How can an antibody cover exposed hydrophobic side chains while accommodating the acidic groups beside them? This site on the rRNA 2'-O-methyltransferase fibrillarin mixes both, across several strands and a loop bearing proline and tyrosine. All structures and binding outcomes here come from computation, not experiment.

Target: MLIGMVDVIFADVAQPDQSRIVALNAHNFLKNGGHFVISIKANCIDSTAAPEAVFASEVKKMQQENMKPQEQLTLEPYERDHAVVVGIYRYGETRGRW

Starting Fv: VH: QVQLVQSGAEVKKPGASVKVSCKAFGYPLLAMVLHWVRQAPGQGLEWVGWIIAILRKTRYAQKFQGRVTMTRDTSISTAYMELSRLRSDDTAVYYCARARGDGPRSRGSWGQGTMVTVSS VL: DIQMTQSPSSVSASVGDRVTIACQASQYVSNYLNWYQQRPGKAPQLLIYKASNLESGVPSRFSGSGSGTDFTLTINSLQPEDFATYYCQQIYAKTATFGGGTKLEIK

In silico complex, binder last:
């Protein structure tokens, strides 16, 4: 239903490739300089790794996709092994200048 | 700087409902855990409940169970607390408050409060 | 719900004094305890989170200690702006709860 560019996108569905999916949606719908908010539930991404390692890996994936994470917060004590990453999306600026 | 701006004072009759809003500025609402806290005149702080905004997950104090609903609207960066079947002892200032996260830039912050007066 | 008991309910002190406020939980709350300051007519403000961490911008004369069920807020070298009511809050359980408050008055 959304047709225009938006100020904020978010993902609250944990899955192994969510950082890539959010980045793709940001490219298509998020204003340059808009915010993203990603919920990361470690066990849904990689149940064999320590939660902190999963969080760090997802942050690195975001950085590779023109997403600039600004803050990572656990949801402790409200939810275990669950983090929220907040950041800004910037594209074209760093690669398209001549 | 994070800022939480609440809706204006309300005067209600017993049996009515009130819906207090809390608009977030400078930080995405969805990244917050928001507490709702009230304070009757001359009294201490009383916890009403919290919402994990991104998950829409809530918990309420037992005394408010069945009378309170906490929601949020991401399109206008606003959280809400609705309290139904109001009584005179619901007269209080109602605050929204962002829980302190564990990140280095996280901050706990409070709205300015919303006075709700329930009188016949 | 976990009951939070603050003591004393009020305290009178002079500028420069050291003031200690206690907070006791009815059940184990780990270090998930916050301290708030509320000046007259103002919204509360976070002072201490997770028992002992100072919130950004809070003066170093404030400190928190404790874990489990027994917690303490200490104000070293009390200043005139420290006139306020202080509340503890546990956030360990699924429901949070506040202590009854401690009113700090200047002599």
């Amino acid at each position: 239903m959304l047709i225009g560019m938006v100020d904020v996108i978010f993902a609250d569905v944990a899955q192994p490739d969510q950082s890539r999916i959010v980045a793709l949606n940001a490219h298509n719908f998020l204003k340059n300089g808009g915010h993203f908010v990603i919920s990361i539930k470690a066990n849904c991404i990689d149940s064999t790794a320590a939660p902190e390692a999963v969080f760090a890996s997802e942050v690195k994936k975001m950085q590779q996709e023109n997403m600039k994470p600004q803050e990572q917060l656990t949801l402790e004590p409200y939810e275990r092994d669950h983090a929220v990453v907040v950041g800004i999306y910037r594209y074209g600026e760093t690669r398209g200048r001549w | 700087q994070v800022q939480l701006v609440q809706s204006g004072a309300e005067v209600k009759k017993p049996g009515a409902s009130v819906k207090v809003s809390c608009k977030a500025f400078g930080y995405p609402l969805l990244a917050m855990v928001l507490h709702w806290v009230r304070q009757a005149p001359g009294q201490g702080l009383e916890w009403v409940g919290w919402i994990i905004a991104i998950l829409r997950k809530t918990r309420y104090a037992q005394k408010f169970q069945g009378r309170v609903t906490m929601t949020r609207d991401t399109s206008i960066s606003t959280a809400y607390m609705e309290l139904s079947r109001l009584r005179s002892d619901d007269t209080a200032v109602y605050y929204c408050a962002r829980a302190r996260g564990d990140g280095p830039r996280s901050r706990g912050s409070w709205g300015q409060g919303t006075m709700v007066t329930v009188s016949s | 719900d976990i009951q939070m008991t603050q003591s004393p309910s009020s305290v009178s002190a002079s500028v420069g004094d050291r003031v200690t406020i206690a907070c006791q939980a009815s059940q184990y709350v780990s270090n998930y305890l916050n301290w708030y300051q509320q000046r007259p007519g103002k919204a509360p403000q976070l002072l201490i989170y997770k028992a002992s961490n100072l919130e950004s911008g809070v003066p170093s004369r404030f400190s928190g200690s404790g874990s489990g069920t027994d917690f303490t807020l200490t104000i070293n070298s009390l200043q005139p702006e420290d006139f306020a009511t202080y509340y503890c809050q546990q956030i360990y359980a699924k429901t949070a709860t506040f202590g009854g408050g401690t009113k700090l008055e200047i002599k």

Numbering is sequential along each chain. Binder residues are marked VH or VL, and unmarked residues are fibrillarin's. Each variant is compared with the parent sequence, the best design so far.

## Variant 1: Acid to amide

What follows from VH M32S, VH D102N and VL Y92S, when only VH Asp102 has a steady contact, hydrogen bonding to Thr74?

The set is expected to help and becomes the parent sequence. VH Asn102 keeps those bonds, VL Ser92 grazes Pro77, and VH Ser32 has no steady partner. Removing negative charge near an acidic surface may contribute, but no edit is tested alone.

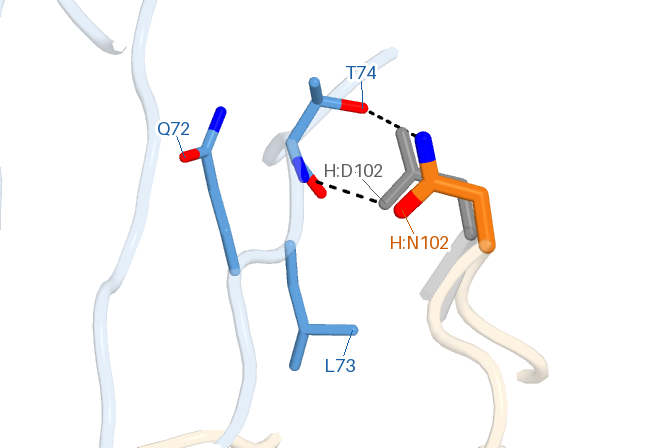
VH D102N near Gln72, Leu73 and Thr74, with the old side chain gray, the new one orange and target residues blue. Only one of the repeated predictions is pictured each time, with dashes for its possible hydrogen bonds; the description keeps to bonds found in a majority of the models.

## Variant 2: Moving the rings

VH His35 and VH Trp50 lie against Tyr78, VH Ile54 covers Val37, Ile38 and Ser39, and VH Pro104 brushes Glu71. How do VH H35D, W50L, I54F and P104R fare?

This variant is predicted to bind far more weakly. It cannot be placed reliably, so its contacts are unknown. Replacing both rings around Tyr78 is one plausible cost.

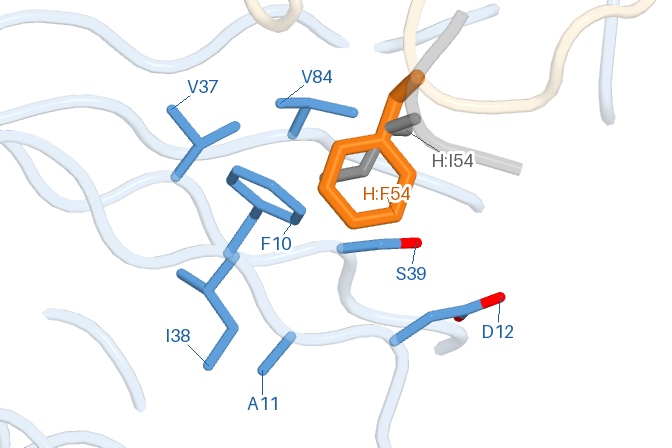
VH I54F near Phe10, Val37, Ile38 and Ser39.

## Variant 3: Neutral polar groups

What happens with VH L55Y, K57N and R105T, which replace a contact with His82, a salt bridge to Glu79 and contacts with Glu71, respectively?

The combination is computed to be highly unfavorable. No dependable bound structure emerges, though losing positive charges beside glutamates probably suits this surface poorly.

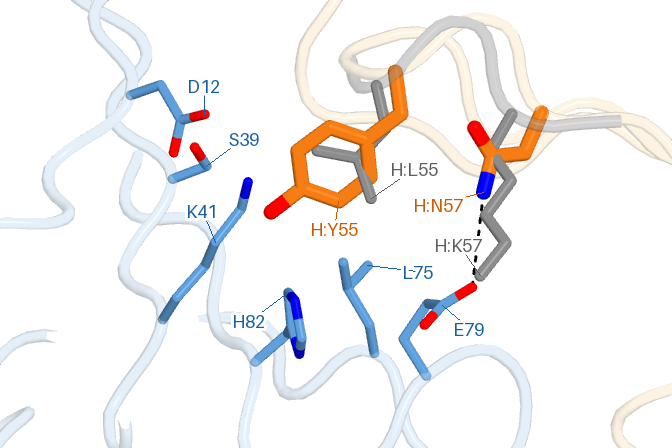
VH L55Y and K57N near Asp12, Glu79 and His82.

## Variant 4: Around Tyr78

VH His35 hydrogen bonds to Tyr78, VH Trp50 flanks that ring, and VH Leu55 meets His82. What do VH H35W, W50M and L55K do?

They are predicted to diminish binding. VH Lys55 gains a salt bridge to Asp12 and VH Met50 still meets Tyr78, but VH Trp35 hardly reaches the ring and VH Val33 loses it. The looser hold on Tyr78 may outweigh the new charge pair.

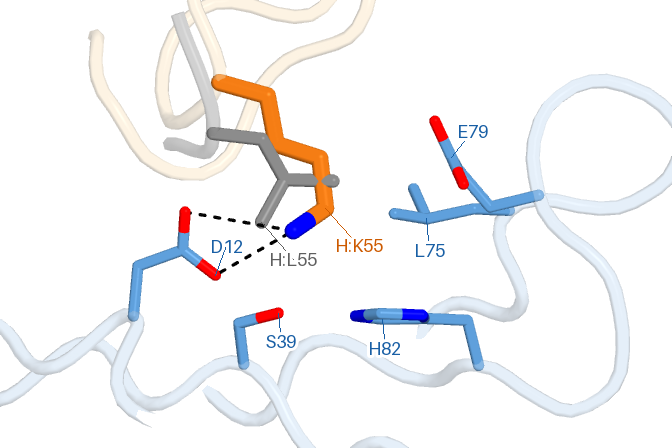
VH L55K near Asp12, Glu79 and His82.

## Variant 5: Amide to thioether

VH Asn102 hydrogen bonds to the side chain and backbone of Thr74. How does VH N102M compare?

This edit is expected to hurt. Methionine finds no lasting contact, and VH Ala99 slips away from Tyr78. Thr74 seems to need a short polar partner, a role methionine cannot fill.

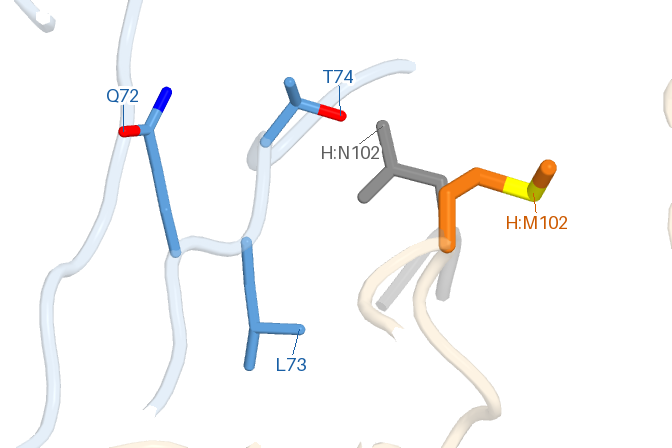
VH N102M near Gln72, Leu73 and Thr74.

## Variant 6: Across several loops

VH Tyr27 hydrogen bonds to Glu71, which VH Ser106 skims; VH Ile52 touches Leu75, Tyr78 and Glu79; VL Tyr32 rests on Pro77. What comes of VH Y27H, I52P and S106R with VL Y32L?

Much weaker binding is predicted, and the placement is too uncertain to read contacts. Proline might distort CDR-H2, but any of the edits could be responsible.

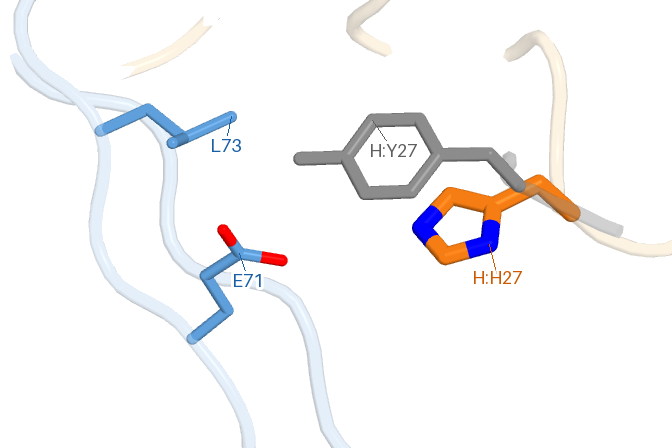
VH Y27H near Glu71 and Leu73, with the variant laid onto the earlier design's pose.

## Variant 7: Within CDR-H3

VH Ala99 sits against Tyr78, VH Pro104 brushes Glu71, and VH Arg105 bonds to Glu71 through its backbone. Do VH A99L, P104K and R105K help or hurt?

They are expected to hurt greatly. With no trustworthy model of the complex, crowding of Tyr78 by leucine is only a guess.

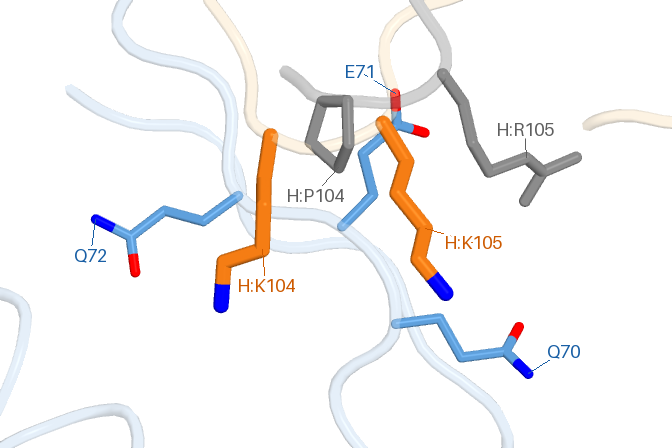
VH R105K and P104K near Gln70, Glu71 and Gln72.

## Variant 8: Glycine to leucine

VH Gly101 has no steady target contact. What does VH G101L change?

The edit is predicted to boost binding and joins the parent sequence. Leucine settles against Leu73 and Tyr78, probably burying nonpolar surface that glycine leaves open.

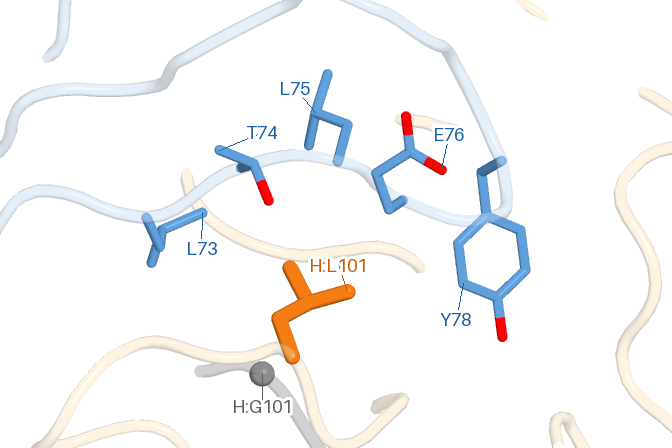
VH G101L near Leu73, Leu75 and Tyr78.

## Variant 9: Proline to arginine

VH Pro104 now rests against Glu71. What is the effect of VH P104R alone?

Predicted binding is essentially unchanged, so the parent sequence stays. The arginine's backbone hydrogen bonds to Glu71, and VL Tyr32 gains a bond to Glu76. No salt bridge appears, perhaps explaining why the charge adds little.

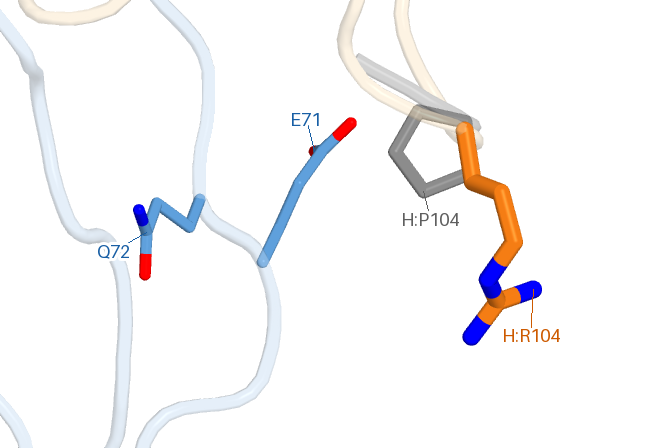
VH P104R near Glu71 and Gln72.

## Variant 10: Changing sizes

VH Val33 touches Tyr78, VH Ile54 spans Val37 to Ser39, VH Arg105 meets Glu71, and VL Ala93 lacks a steady partner. How do VH V33M, I54S and R105Y fare with VL A93V?

Together they are computed to be strongly unfavorable. VH Met33 and VH Tyr105 still touch their partners, but VH Ser54 trades its strand for Phe10, and VH Ile52 loses Leu75, Tyr78 and Glu79. Disrupted CDR-H2 packing is a likely cause.

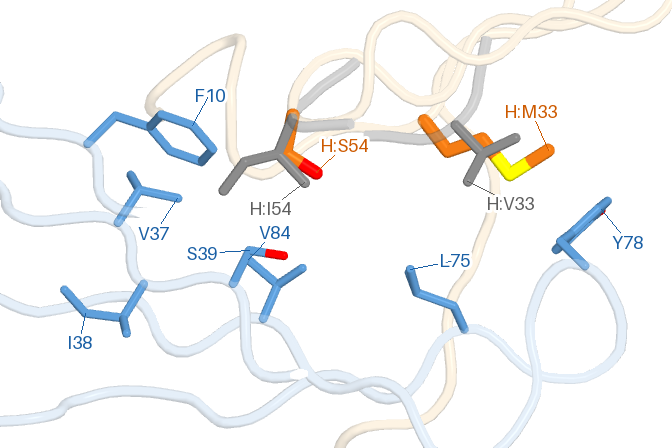
VH I54S and V33M near Phe10, Val37 and Tyr78.

## Variant 11: Around Glu71

VH Tyr27, VH Arg105 and VH Ser106 all hydrogen bond to Glu71, while VH Leu101 covers Leu73 and Tyr78. What about VH Y27L, L101T, R105G and S106R?

These edits are predicted to diminish binding sharply. VH Arg106 forms a salt bridge with Glu71, but the earlier hydrogen bonds vanish and VH Thr101 reaches only Leu73. The charge pair apparently cannot repay those losses.

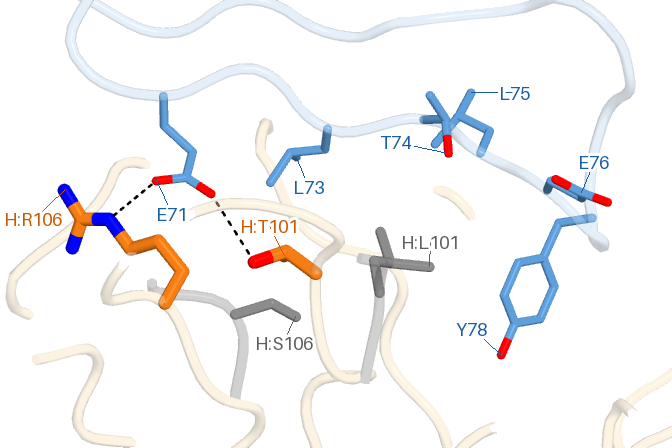
VH L101T and S106R near Glu71, Leu73 and Tyr78.

## Variant 12: Histidines and added bulk

What results from VH L55H, K57H, A99V and N102Y, at positions that contact His82, Glu79, Tyr78 and Thr74, respectively?

The variant is predicted to bind much more weakly. Both histidines hydrogen bond to Glu79, but its salt bridge is gone. VH Val99 scarcely meets Tyr78, and VH Tyr102 holds Thr74 only backbone to backbone. These losses may add up.

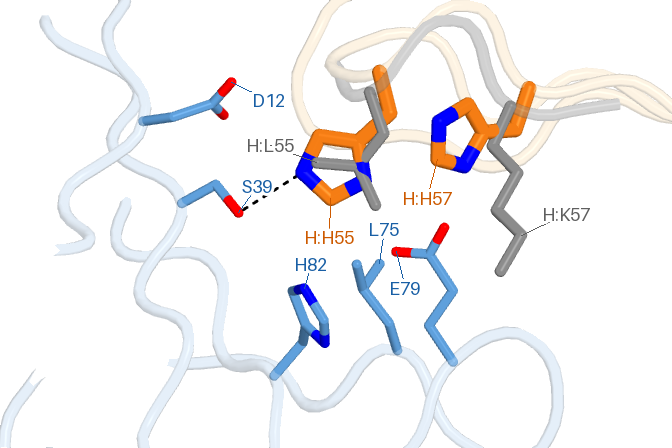
VH L55H and K57H near Ser39, Glu79 and His82.

## Variant 13: Arginine to lysine

VH Arg105 lies against Glu71 and bonds to it through the backbone. Does VH R105K matter?

It is computed to be about neutral and is not kept. Lysine still touches Glu71 without the bond, and VH Leu101 loses Leu73, suggesting that neither lost contact is essential.

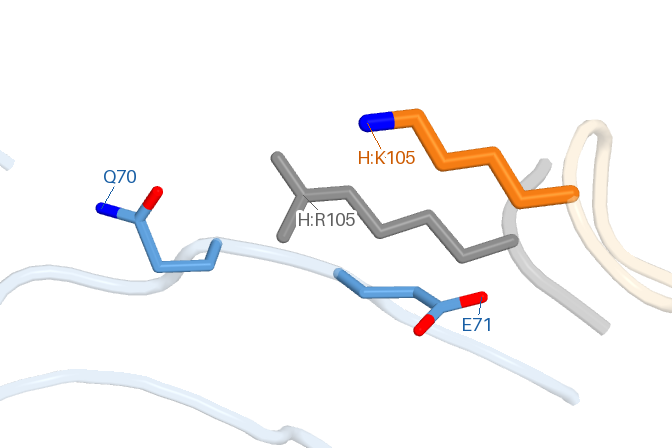
VH R105K near Gln70 and Glu71.

## Variant 14: Lysine in company

What if VH R105K, beside Glu71, comes with VH A53V, VL S92I and VL A93S, at positions without steady contacts?

This variant is predicted to bind more tightly and becomes the parent sequence. VH Lys105 touches Glu71, VL Ile92 grazes Pro77, and the other new residues make no lasting contact. Since lysine alone changes little, its companions probably contribute, but the contacts do not explain how.

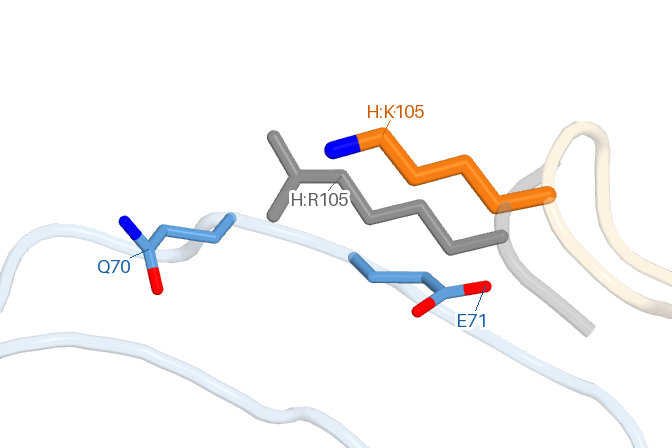
VH R105K beside Gln70 and Glu71.

## Variant 15: An isomer and larger groups

VH Ile52 contacts Tyr78 and Glu79, VH Gly103 skims Gln72 and Leu73, and VH Ser106 brushes Glu71 and Leu73. Where do VH I52L, G103R and S106L lead?

They are expected to hurt severely. No reliable binding geometry is found, so altered loop shape or crowding remains conjecture.

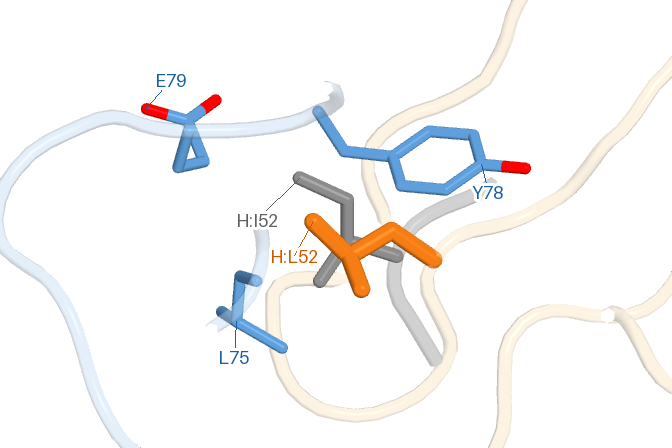
VH I52L near Leu75, Tyr78 and Glu79.

## What the predictions favor

Variant 14 is the best overall, carrying VH M32S, A53V, G101L, D102N and R105K with VL Y92I and A93S. It is predicted to bind far more tightly than the start, with moderate confidence in the modelled interface.

Final Fv: VH: QVQLVQSGAEVKKPGASVKVSCKAFGYPLLASVLHWVRQAPGQGLEWVGWIIVILRKTRYAQKFQGRVTMTRDTSISTAYMELSRLRSDDTAVYYCARARLNGPKSRGSWGQGTMVTVSS VL: DIQMTQSPSSVSASVGDRVTIACQASQYVSNYLNWYQQRPGKAPQLLIYKASNLESGVPSRFSGSGSGTDFTLTINSLQPEDFATYYCQQIISKTATFGGGTKLEIK

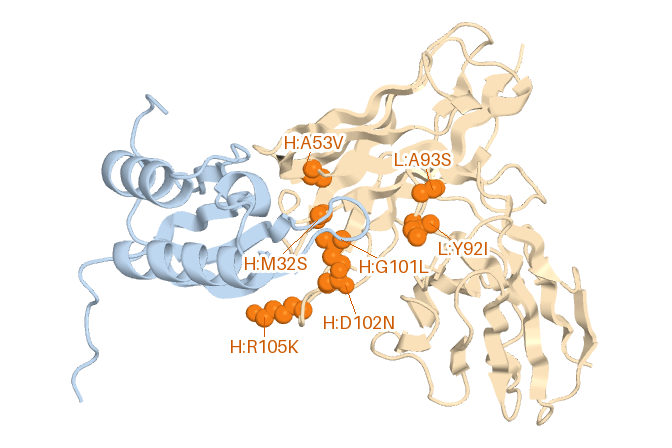
The final complex, with fibrillarin pale blue, the binder pale orange and side chains that differ from the start as orange spheres.

The predictions favor enclosing Tyr78 with the rings of VH His35 and VH Trp50 and aliphatic side chains at VH 33, 52, 99 and 101. Leucine at VH 101 is the only gain traced to a single edit. Nonpolar VH Leu30 and VH Ile54 cover the strands, VH Leu55 meets His82, and VL Tyr32 and VL Ile91 cover Pro77.

Around this core, the favored design pairs VH Tyr27 with Glu71, positive VH Lys57 with Glu79, and short, polar VH Asn102 with Thr74. The predictions argue against methionine at VH 102 and, less certainly because the edits come in groups, against enlarging VH Ala99, replacing the CDR-H2 isoleucines, or giving up packing on Tyr78 for a new salt bridge.